Side-chain replacements in a minibinder against a DUF892 family protein

The target was a DUF892 family protein from Bacteroidota.

Target sequence: MLKLNIHFSLTSTISDLNKQLQQLPPKKIAEICVRIAKHKKENKELLDYLLNESDDEDGFREKIKAETEQQFQDMNRSNLYLAKKSLRKILRMINKNCRFSGNKETEAILLIHFCKTLKASDIPYYDSQVLINMYANQQKKIATAISKLHEDLQFDYLKEMEFL

Starting binder sequence: NKKLIKALEKLAESLEKDIEELEKKIKKNPGSKSKSQKKLKPELKSRINLYKFVEKMIEKYKEKQ

Predicted complex (target, then binder):
């Protein structure tokens, strides 16, 4: 199906909302941001990223790498079913944080780090077709993210993938 | 742009060698259940997928010239 049914939205566009926000005093904008953060946990987490992490993307990357390594260390690996659940939880955490930054280089860095950590672990992912597919899917996402980077960066990251 | 294409072609050649070596290792000990042998199939899959991706990049950049 090449076209969806046309449905007119009752919600203002992002452009219209931006114009409305620019008319407000700073204290009122802050109140609205806090209200949005209280509405959903992920909104609070995004606001925290924007206020405290977005001006130091390298520091943000190192924080998420450290959390990834901690969750690998703490995961239940008594069998592959439990390991699979833990690995999916780690990937959800990584993907959530990649959505906060919106930075494709961050996505490539964090997913390369995940793949290296899994490969270096004693988890026998090669005994499960589900885990083999999960690993391959991350490599596909990494390559796609690299393709969106500046040309000067693409080769170096593709070269790193040769070791995954 | 020529420099990037040349580098990607060199990477593609390295990946071809990796793939050939992995295929030989798999055939040499078929059905082995050792940890090192079990890892070969996911590694081969990784190298083939990366090779295909790099080849598409090379084609895309050559068409832009």
């Amino acid at each position: 199906m090449l076209k969806l049914n046309i449905h007119f939205s009752l919600t203002s566009t992002i452009s219209d909302l931006n114009k409305q926000l620019q008319q407000l005093p700073p204290k009122k904008i802050a109140e609205i941001c806090v209200r949005i953060a209280k509405h959903k946990k992920e909104n609070k987490e995004l606001l925290d990223y924007l206020l405290n992490e977005s001006d130091d993307e390298d520091g943000f990357r190192e924080k998420i790498k450290a959390e990834t390594e901690q969750q690998f260390q703490d995961m239940n690996r008594s069998n592959l079913y439990l390991a699979k659940k833990s690995l999916r939880k780690i990937l959800r955490m990584i993907n959530k944080n990649c959505r906060f930054s919106g930075n494709k280089e961050t996505e490539a860095i964090l997913l390369i780090h995940f793949c290296k950590t899994l490969k270096a672990s004693d988890i026998p992912y090669y005994d499960s077709q589900v885990l083999i597919n999960m690993y391959a899917n991350q490599q596909k996402k990494i390559a796609t993210a690299i393709s969106k980077l500046h040309e000067d960066l693409q080769f170096d990251y593709l070269k790193e993938m040769e070791f995954l | 742009n020529k420099k990037l294409i040349k580098a990607l072609e060199k990477l593609a050649e390295s990946l071809e060698k990796d793939i050939e070596e992995l295929e030989k290792k798999i055939k040499k000990n078929p059905g082995s259940k050792s940890k090192s042998q079990k890892k070969l199939k996911p590694e081969l899959k990784s190298r083939i997928n990366l090779y295909k991706f790099v080849e598409k990049m090379i084609e895309k950049y050559k068409e832009k010239q």

All structures and outcomes described here were computed, and none was measured.

When F53V+Y61H was put into the binder's second helix, predicted affinity fell. F53 had packed against the target's A143, S147 and L158, whereas valine reached only A143. H61 gained a hydrogen bond to target E151 but dropped the one Y61 had made to Q154. Both side chains shrank, so reduced coverage of the target was a plausible cause.

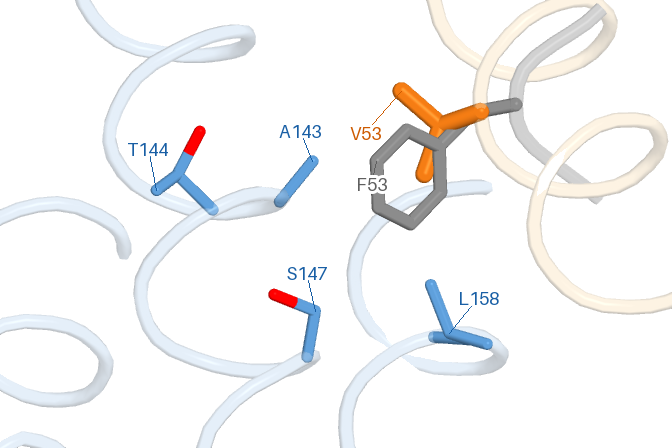
F53V beside target A143, T144, S147 and L158, with the old side chain gray, the new one orange and target residues blue. These views use one predicted model apiece and draw its polar contacts as dashes; only those that persist from model to model count as bonds in the text.

F53E+Y61R was expected to lower affinity sharply. R61 formed a salt bridge with target E151 and preserved the hydrogen bond to Q154, but E53 touched only A143. Placing a carboxylate on a largely nonpolar patch may have cost more than the salt bridge returned.

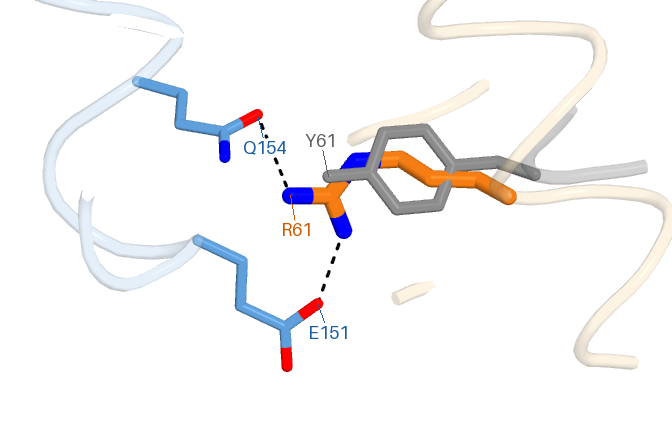
Y61R with target E151 and Q154.

Versus the incumbent, still the starting design, the K38E variant was probably a far weaker binder. K38, in the second helix, had rested on the target's Y126 and paired with D127. The variant could not be placed reliably on the target, which was consistent with turning a charge attraction into a repulsion.

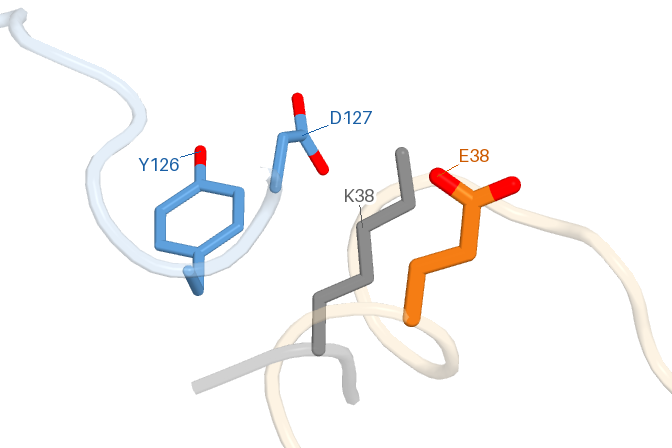
K38E with target Y126 and D127.

With L11H in the binder's first helix, predicted affinity dropped steeply. Leucine had packed against target F155 and L158. Histidine left F155, lay against L158, K159 and E162, and hydrogen-bonded to E162, while binder S14 lost its own bond to that glutamate. A polar ring was apparently a poor substitute for hydrophobic packing here.

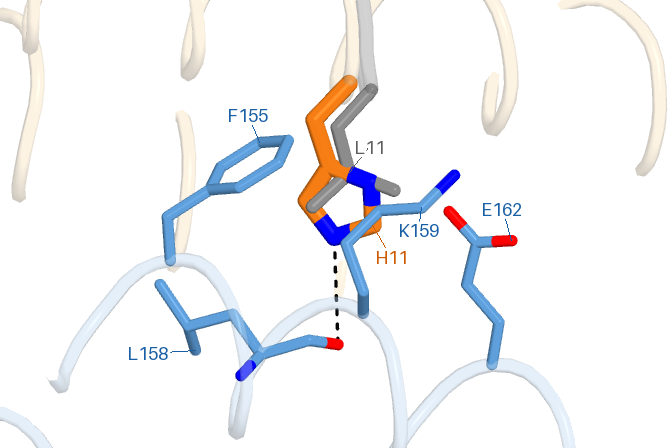
L11H with target F155, L158, K159 and E162.

K39R was expected to raise affinity. Both lysine and arginine packed against target Y126 from the second helix, so the contacts did not explain the gain. Arginine's flat, charged guanidinium group can stack well on an aromatic ring, which may have helped. This variant became the incumbent.

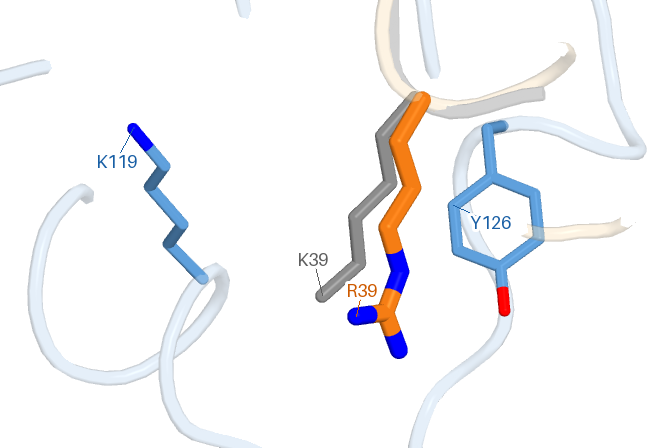
K39R with target K119 and Y126.

Against that new incumbent, the N1Y+L11F variant was probably the weaker binder. N1, at the binder's tip, had only grazed target E151, whereas tyrosine packed against it and made a hydrogen bond. F11 added target F155 and E162 to the L158 and K159 that leucine touched in the incumbent. The broader contacts left the decline unexplained, and neither replacement could be singled out.

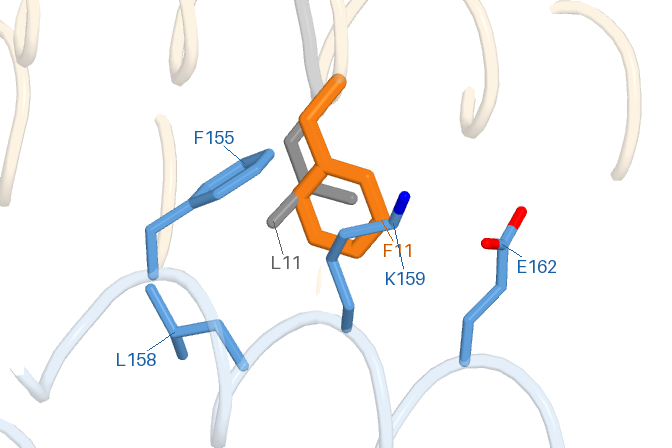
L11F with target F155, L158, K159 and E162.

When L4M+F53L was introduced, predicted affinity fell a long way. In the first helix, M4 kept the contact with target E151 and added F155. In the second, L53 retained A143 but gave up the T144 and S147 contacts of phenylalanine. Every smaller residue tried at 53 had covered less of the target, suggesting that the ring mattered, although it was never replaced alone.

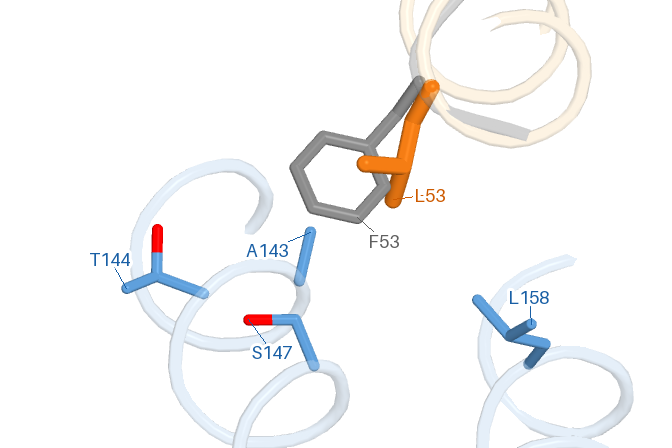
F53L with target A143, T144, S147 and L158.

L8N+E43L was expected to weaken binding greatly. Binder L8 had lightly touched target F155 and L158, and binder E43 had formed a salt bridge with K119. No dependable binding arrangement emerged for the variant. Losing the charge pair could have been responsible, as could placing asparagine, a poor helix former, beside a hydrophobic surface.

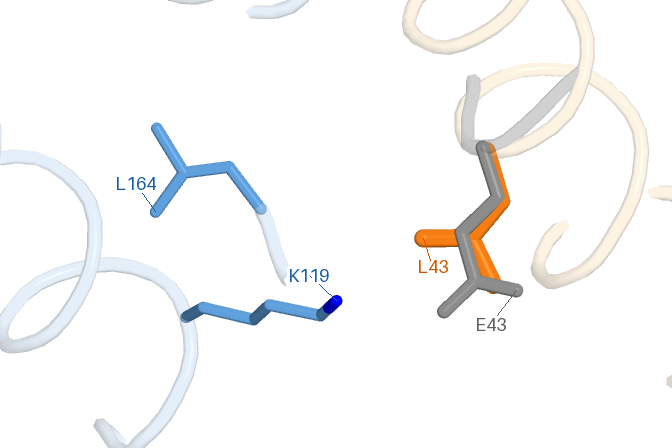
E43L with target K119 and L164, the variant laid onto the earlier design's pose.

Compared with the incumbent, the K45Q+S46V variant was probably the stronger binder. These second-helix replacements gave up hydrogen bonds, from K45 to target N133 and from S46 to Q139. Q45 only brushed Q129, I132 and N133, while V46 packed against Y135.

The binder also shifted on the target. Its L4 moved from E151 to S147 and Q154, and its L8 settled onto L158, while L11 left L158 and S14 lost its bond to E162. The gain may have come from valine's nonpolar contact or from the new fit as a whole. Both replacements joined K39R in the incumbent.

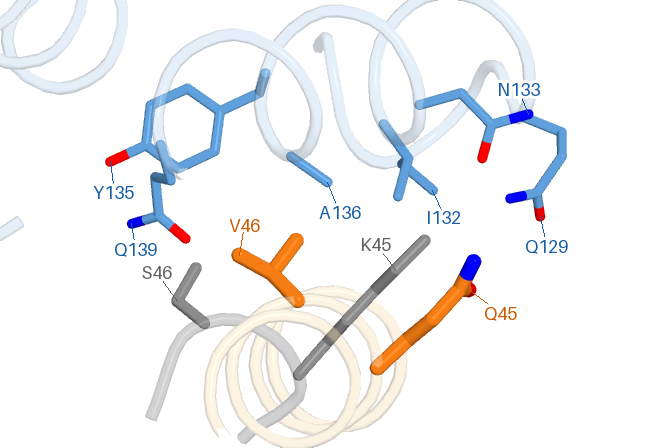
K45Q+S46V with target Q129, I132, N133, Y135, A136 and Q139.

Once L11F+D18Q was placed in the first helix, predicted affinity rose. L11 had been touching target M161 and E162, and the larger phenylalanine reached L158 as well. D18 had sat at the edge of E162, a like charge, whereas neutral glutamine hydrogen-bonded to that residue's backbone. Binder S14 regained its bond to E162, and binder R47 formed one to Q139.

L11F had earlier been part of a losing variant, so its value may have depended on the shifted pose or its partner replacement, or D18Q may have supplied the gain. Both were carried forward.

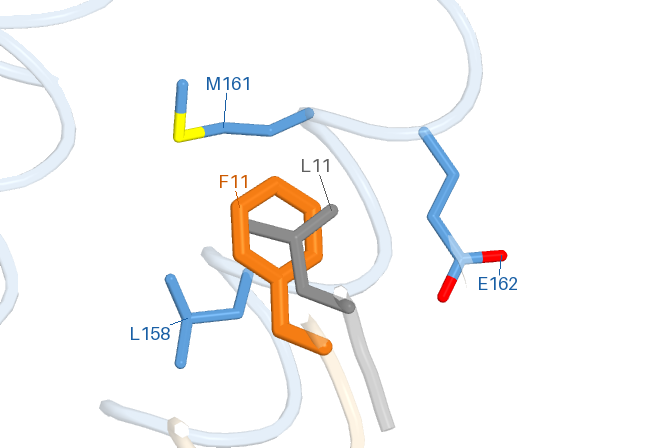
L11F with target L158, M161 and E162.

P42G+Q45N was expected to leave affinity about intact. Binder P42 had packed against target Y126 and I132, which glycine scarcely reached, while N45 sat more closely on I132 than glutamine had. Binder R47 lost its bond to Q139 and came near the like-charged K119. The new packing may have offset these losses, and the incumbent stayed.

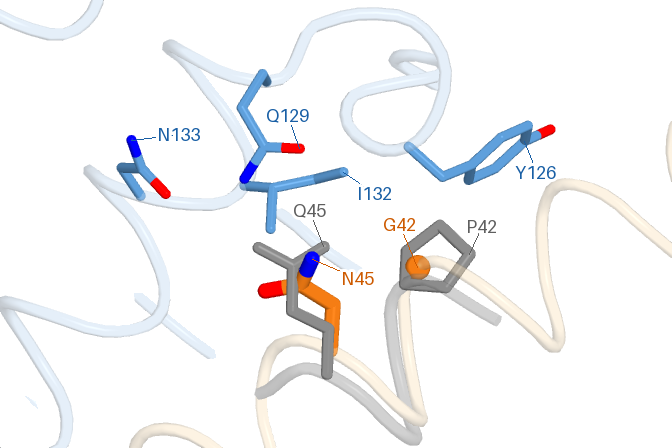
P42G+Q45N with target Y126, Q129, I132 and N133.

Versus the incumbent, the K3G+P42G variant was probably an equally good binder. Near the start of the first helix, K3's packing on target E151 gave way to a backbone hydrogen bond. G42 again withdrew from Y126 and I132, and binder Q45 closed in on I132. Proline thus seemed dispensable, perhaps because a neighbor could take up some of its packing. Neither replacement was kept.

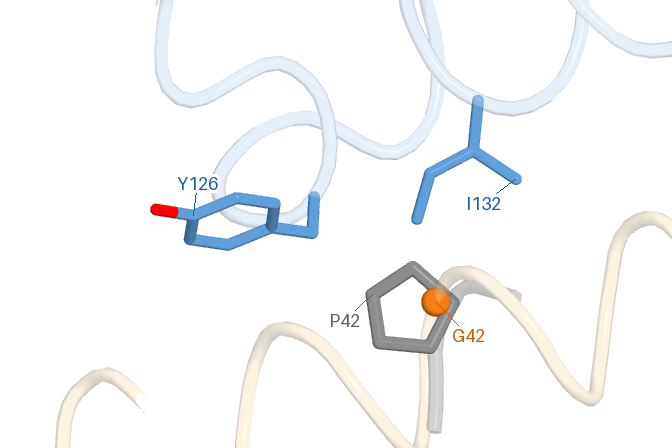
P42G with target Y126 and I132.

With S14V+K38R in the binder, predicted affinity held. Valine still packed against target E162 but could not make serine's hydrogen bond. K38 by now only skimmed D127, and arginine lightly touched both D127 and Y126. Unlike the earlier glutamate, it preserved the positive charge, which may explain why it was tolerated. The incumbent was unchanged.

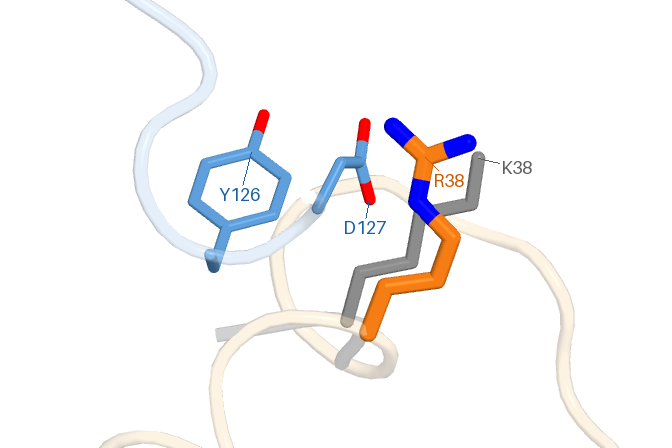
K38R with target Y126 and D127.

S14V+E16K was expected to make little difference to affinity. V14 again kept the packing on target E162 without the hydrogen bond, and binder position 16 had no lasting contact with the target in either charge state. Together with the previous variant, this suggested that the serine's bond contributed little. The pair was not adopted.

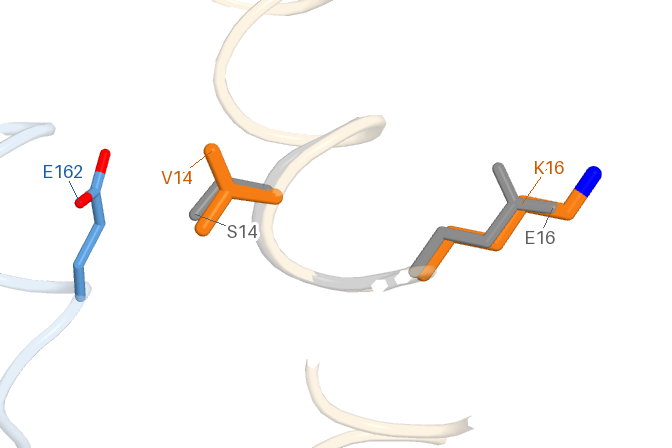
S14V+E16K with target E162.

Relative to the incumbent, the N1T+R39F variant was probably a much weaker binder. T1 made a faint contact with target E151, where asparagine had made no steady one, and F39 packed against Y126 as arginine had. The contacts did not account for so large a drop. Lysine and arginine had both served at 39, so the loss of positive charge was one possible cause.

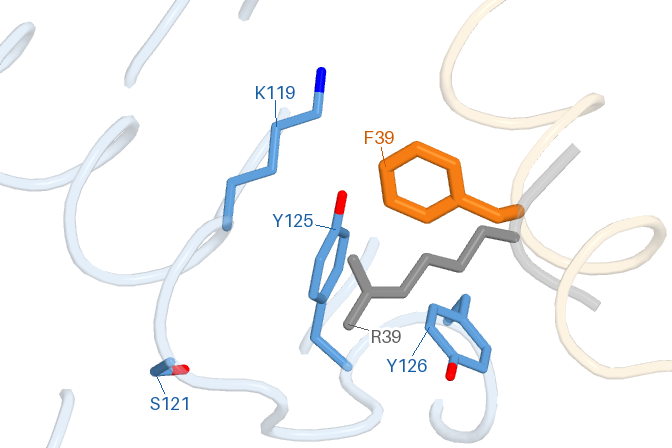
R39F with target K119, S121, Y125 and Y126.

When F11R+P42V was put into the binder, predicted affinity fell heavily. R11 formed a salt bridge with target E162 and touched F155, but abandoned phenylalanine's packing on L158 and M161. V42 kept Y126 and exchanged I132 for Y135. The binder moved, taking its L4 off S147 and Q154. As with histidine at 11, a polar bond to E162 apparently could not replace hydrophobic packing, though P42V may have shared the blame.

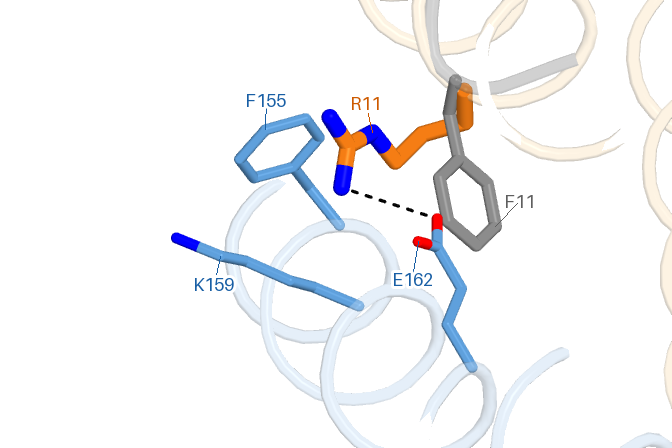
F11R with target F155, K159 and E162, the old binder laid onto the new pose.

A7K+L8I was expected to reduce affinity substantially. In the first helix, A7 had lain just within reach of target L158, and L8 had packed against it. Both new side chains rested on F155 instead, and the binder shifted, again pulling its L4 away from S147 and Q154. The longer lysine or the beta-branched isoleucine may have fitted poorly in the incumbent's arrangement.

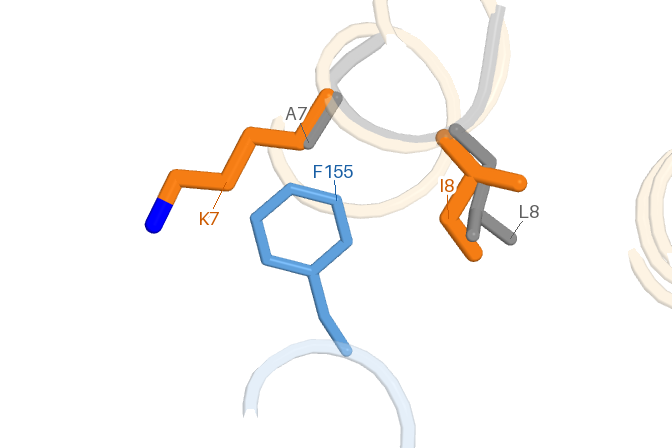
A7K+L8I with target F155, the old binder laid onto the new pose.

Versus the incumbent, the L4Q+R47H variant was probably the weaker binder by a wide margin. Q4 stayed on target Q154 and traded leucine's packing on S147 for a hydrogen bond to its backbone. R47, in the second helix, had bonded to Q139 and to the backbone of M161 and E162, whereas the shorter histidine made no steady contact. Binder Q18 also lost its bond to E162, and binder L50 left M161. The collapse of this network was a likely cause, although L4Q could have contributed.

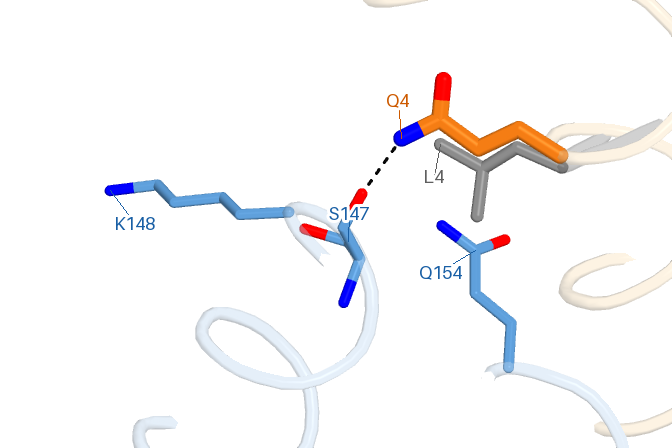
L4Q with target S147, K148 and Q154.

With K35H+R39K in the second helix, predicted affinity stayed about level. K35 had hardly reached target Y126, while histidine packed against it and made a hydrogen bond. K39 remained on the same tyrosine. Since arginine had earlier outperformed lysine at 39, H35 may have compensated for the reversal. The incumbent was retained.

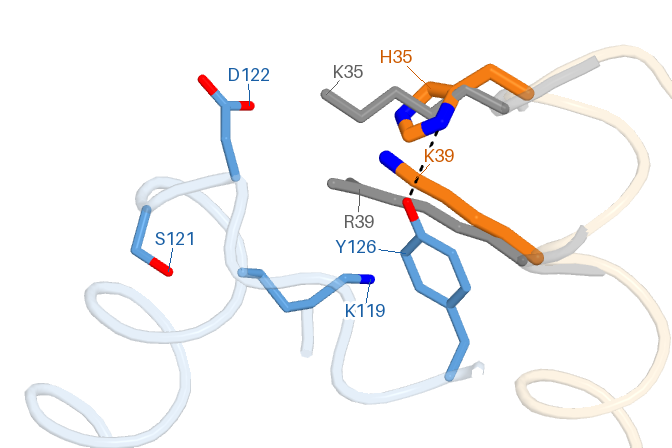
K35H+R39K with target K119, S121, D122 and Y126.

The best design overall therefore carried L11F+D18Q+K39R+K45Q+S46V. Its interface was modelled with confidence, and it was predicted to bind far better than the starting design.

Final binder sequence: NKKLIKALEKFAESLEKQIEELEKKIKKNPGSKSKSQKRLKPELQVRINLYKFVEKMIEKYKEKQ

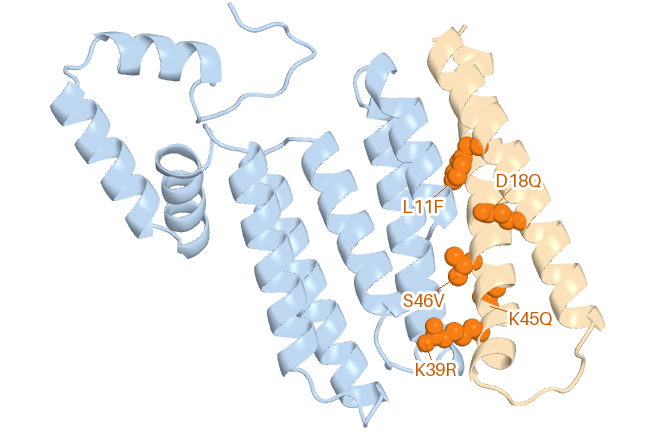
The whole final complex, with the target pale blue, the binder pale orange and side chains that differ from the start as orange spheres.

On the binder's first helix, the predictions favored hydrophobic side chains: L4 against target S147 and Q154, L8 against L158, and F11 across L158, M161 and E162. Neutral Q18 was preferred beside the backbone of E162. On the second helix, they favored arginine at 39 against target Y126, valine at 46 against Y135 and A136, and the long R47 bonding to Q139 and the backbone of M161 and E162. F53, which ended up against target K140, appeared to need its bulk, while binder L50, M57 and Y61 completed the surface along target Q139, M161, A143 and S147. Most of these preferences came from paired replacements and so remained inferences.

Binder positions 3, 14, 16 and 42 tolerated the changes tried in the incumbent, apart from P42V, which was part of a large predicted loss. The predictions argued against a negative charge at 38, polar residues at 11, smaller side chains at 47 or 53, and changes that dislodged the first helix from its final position. Overall, they favored preserving hydrophobic packing over giving it up for an extra hydrogen bond or salt bridge.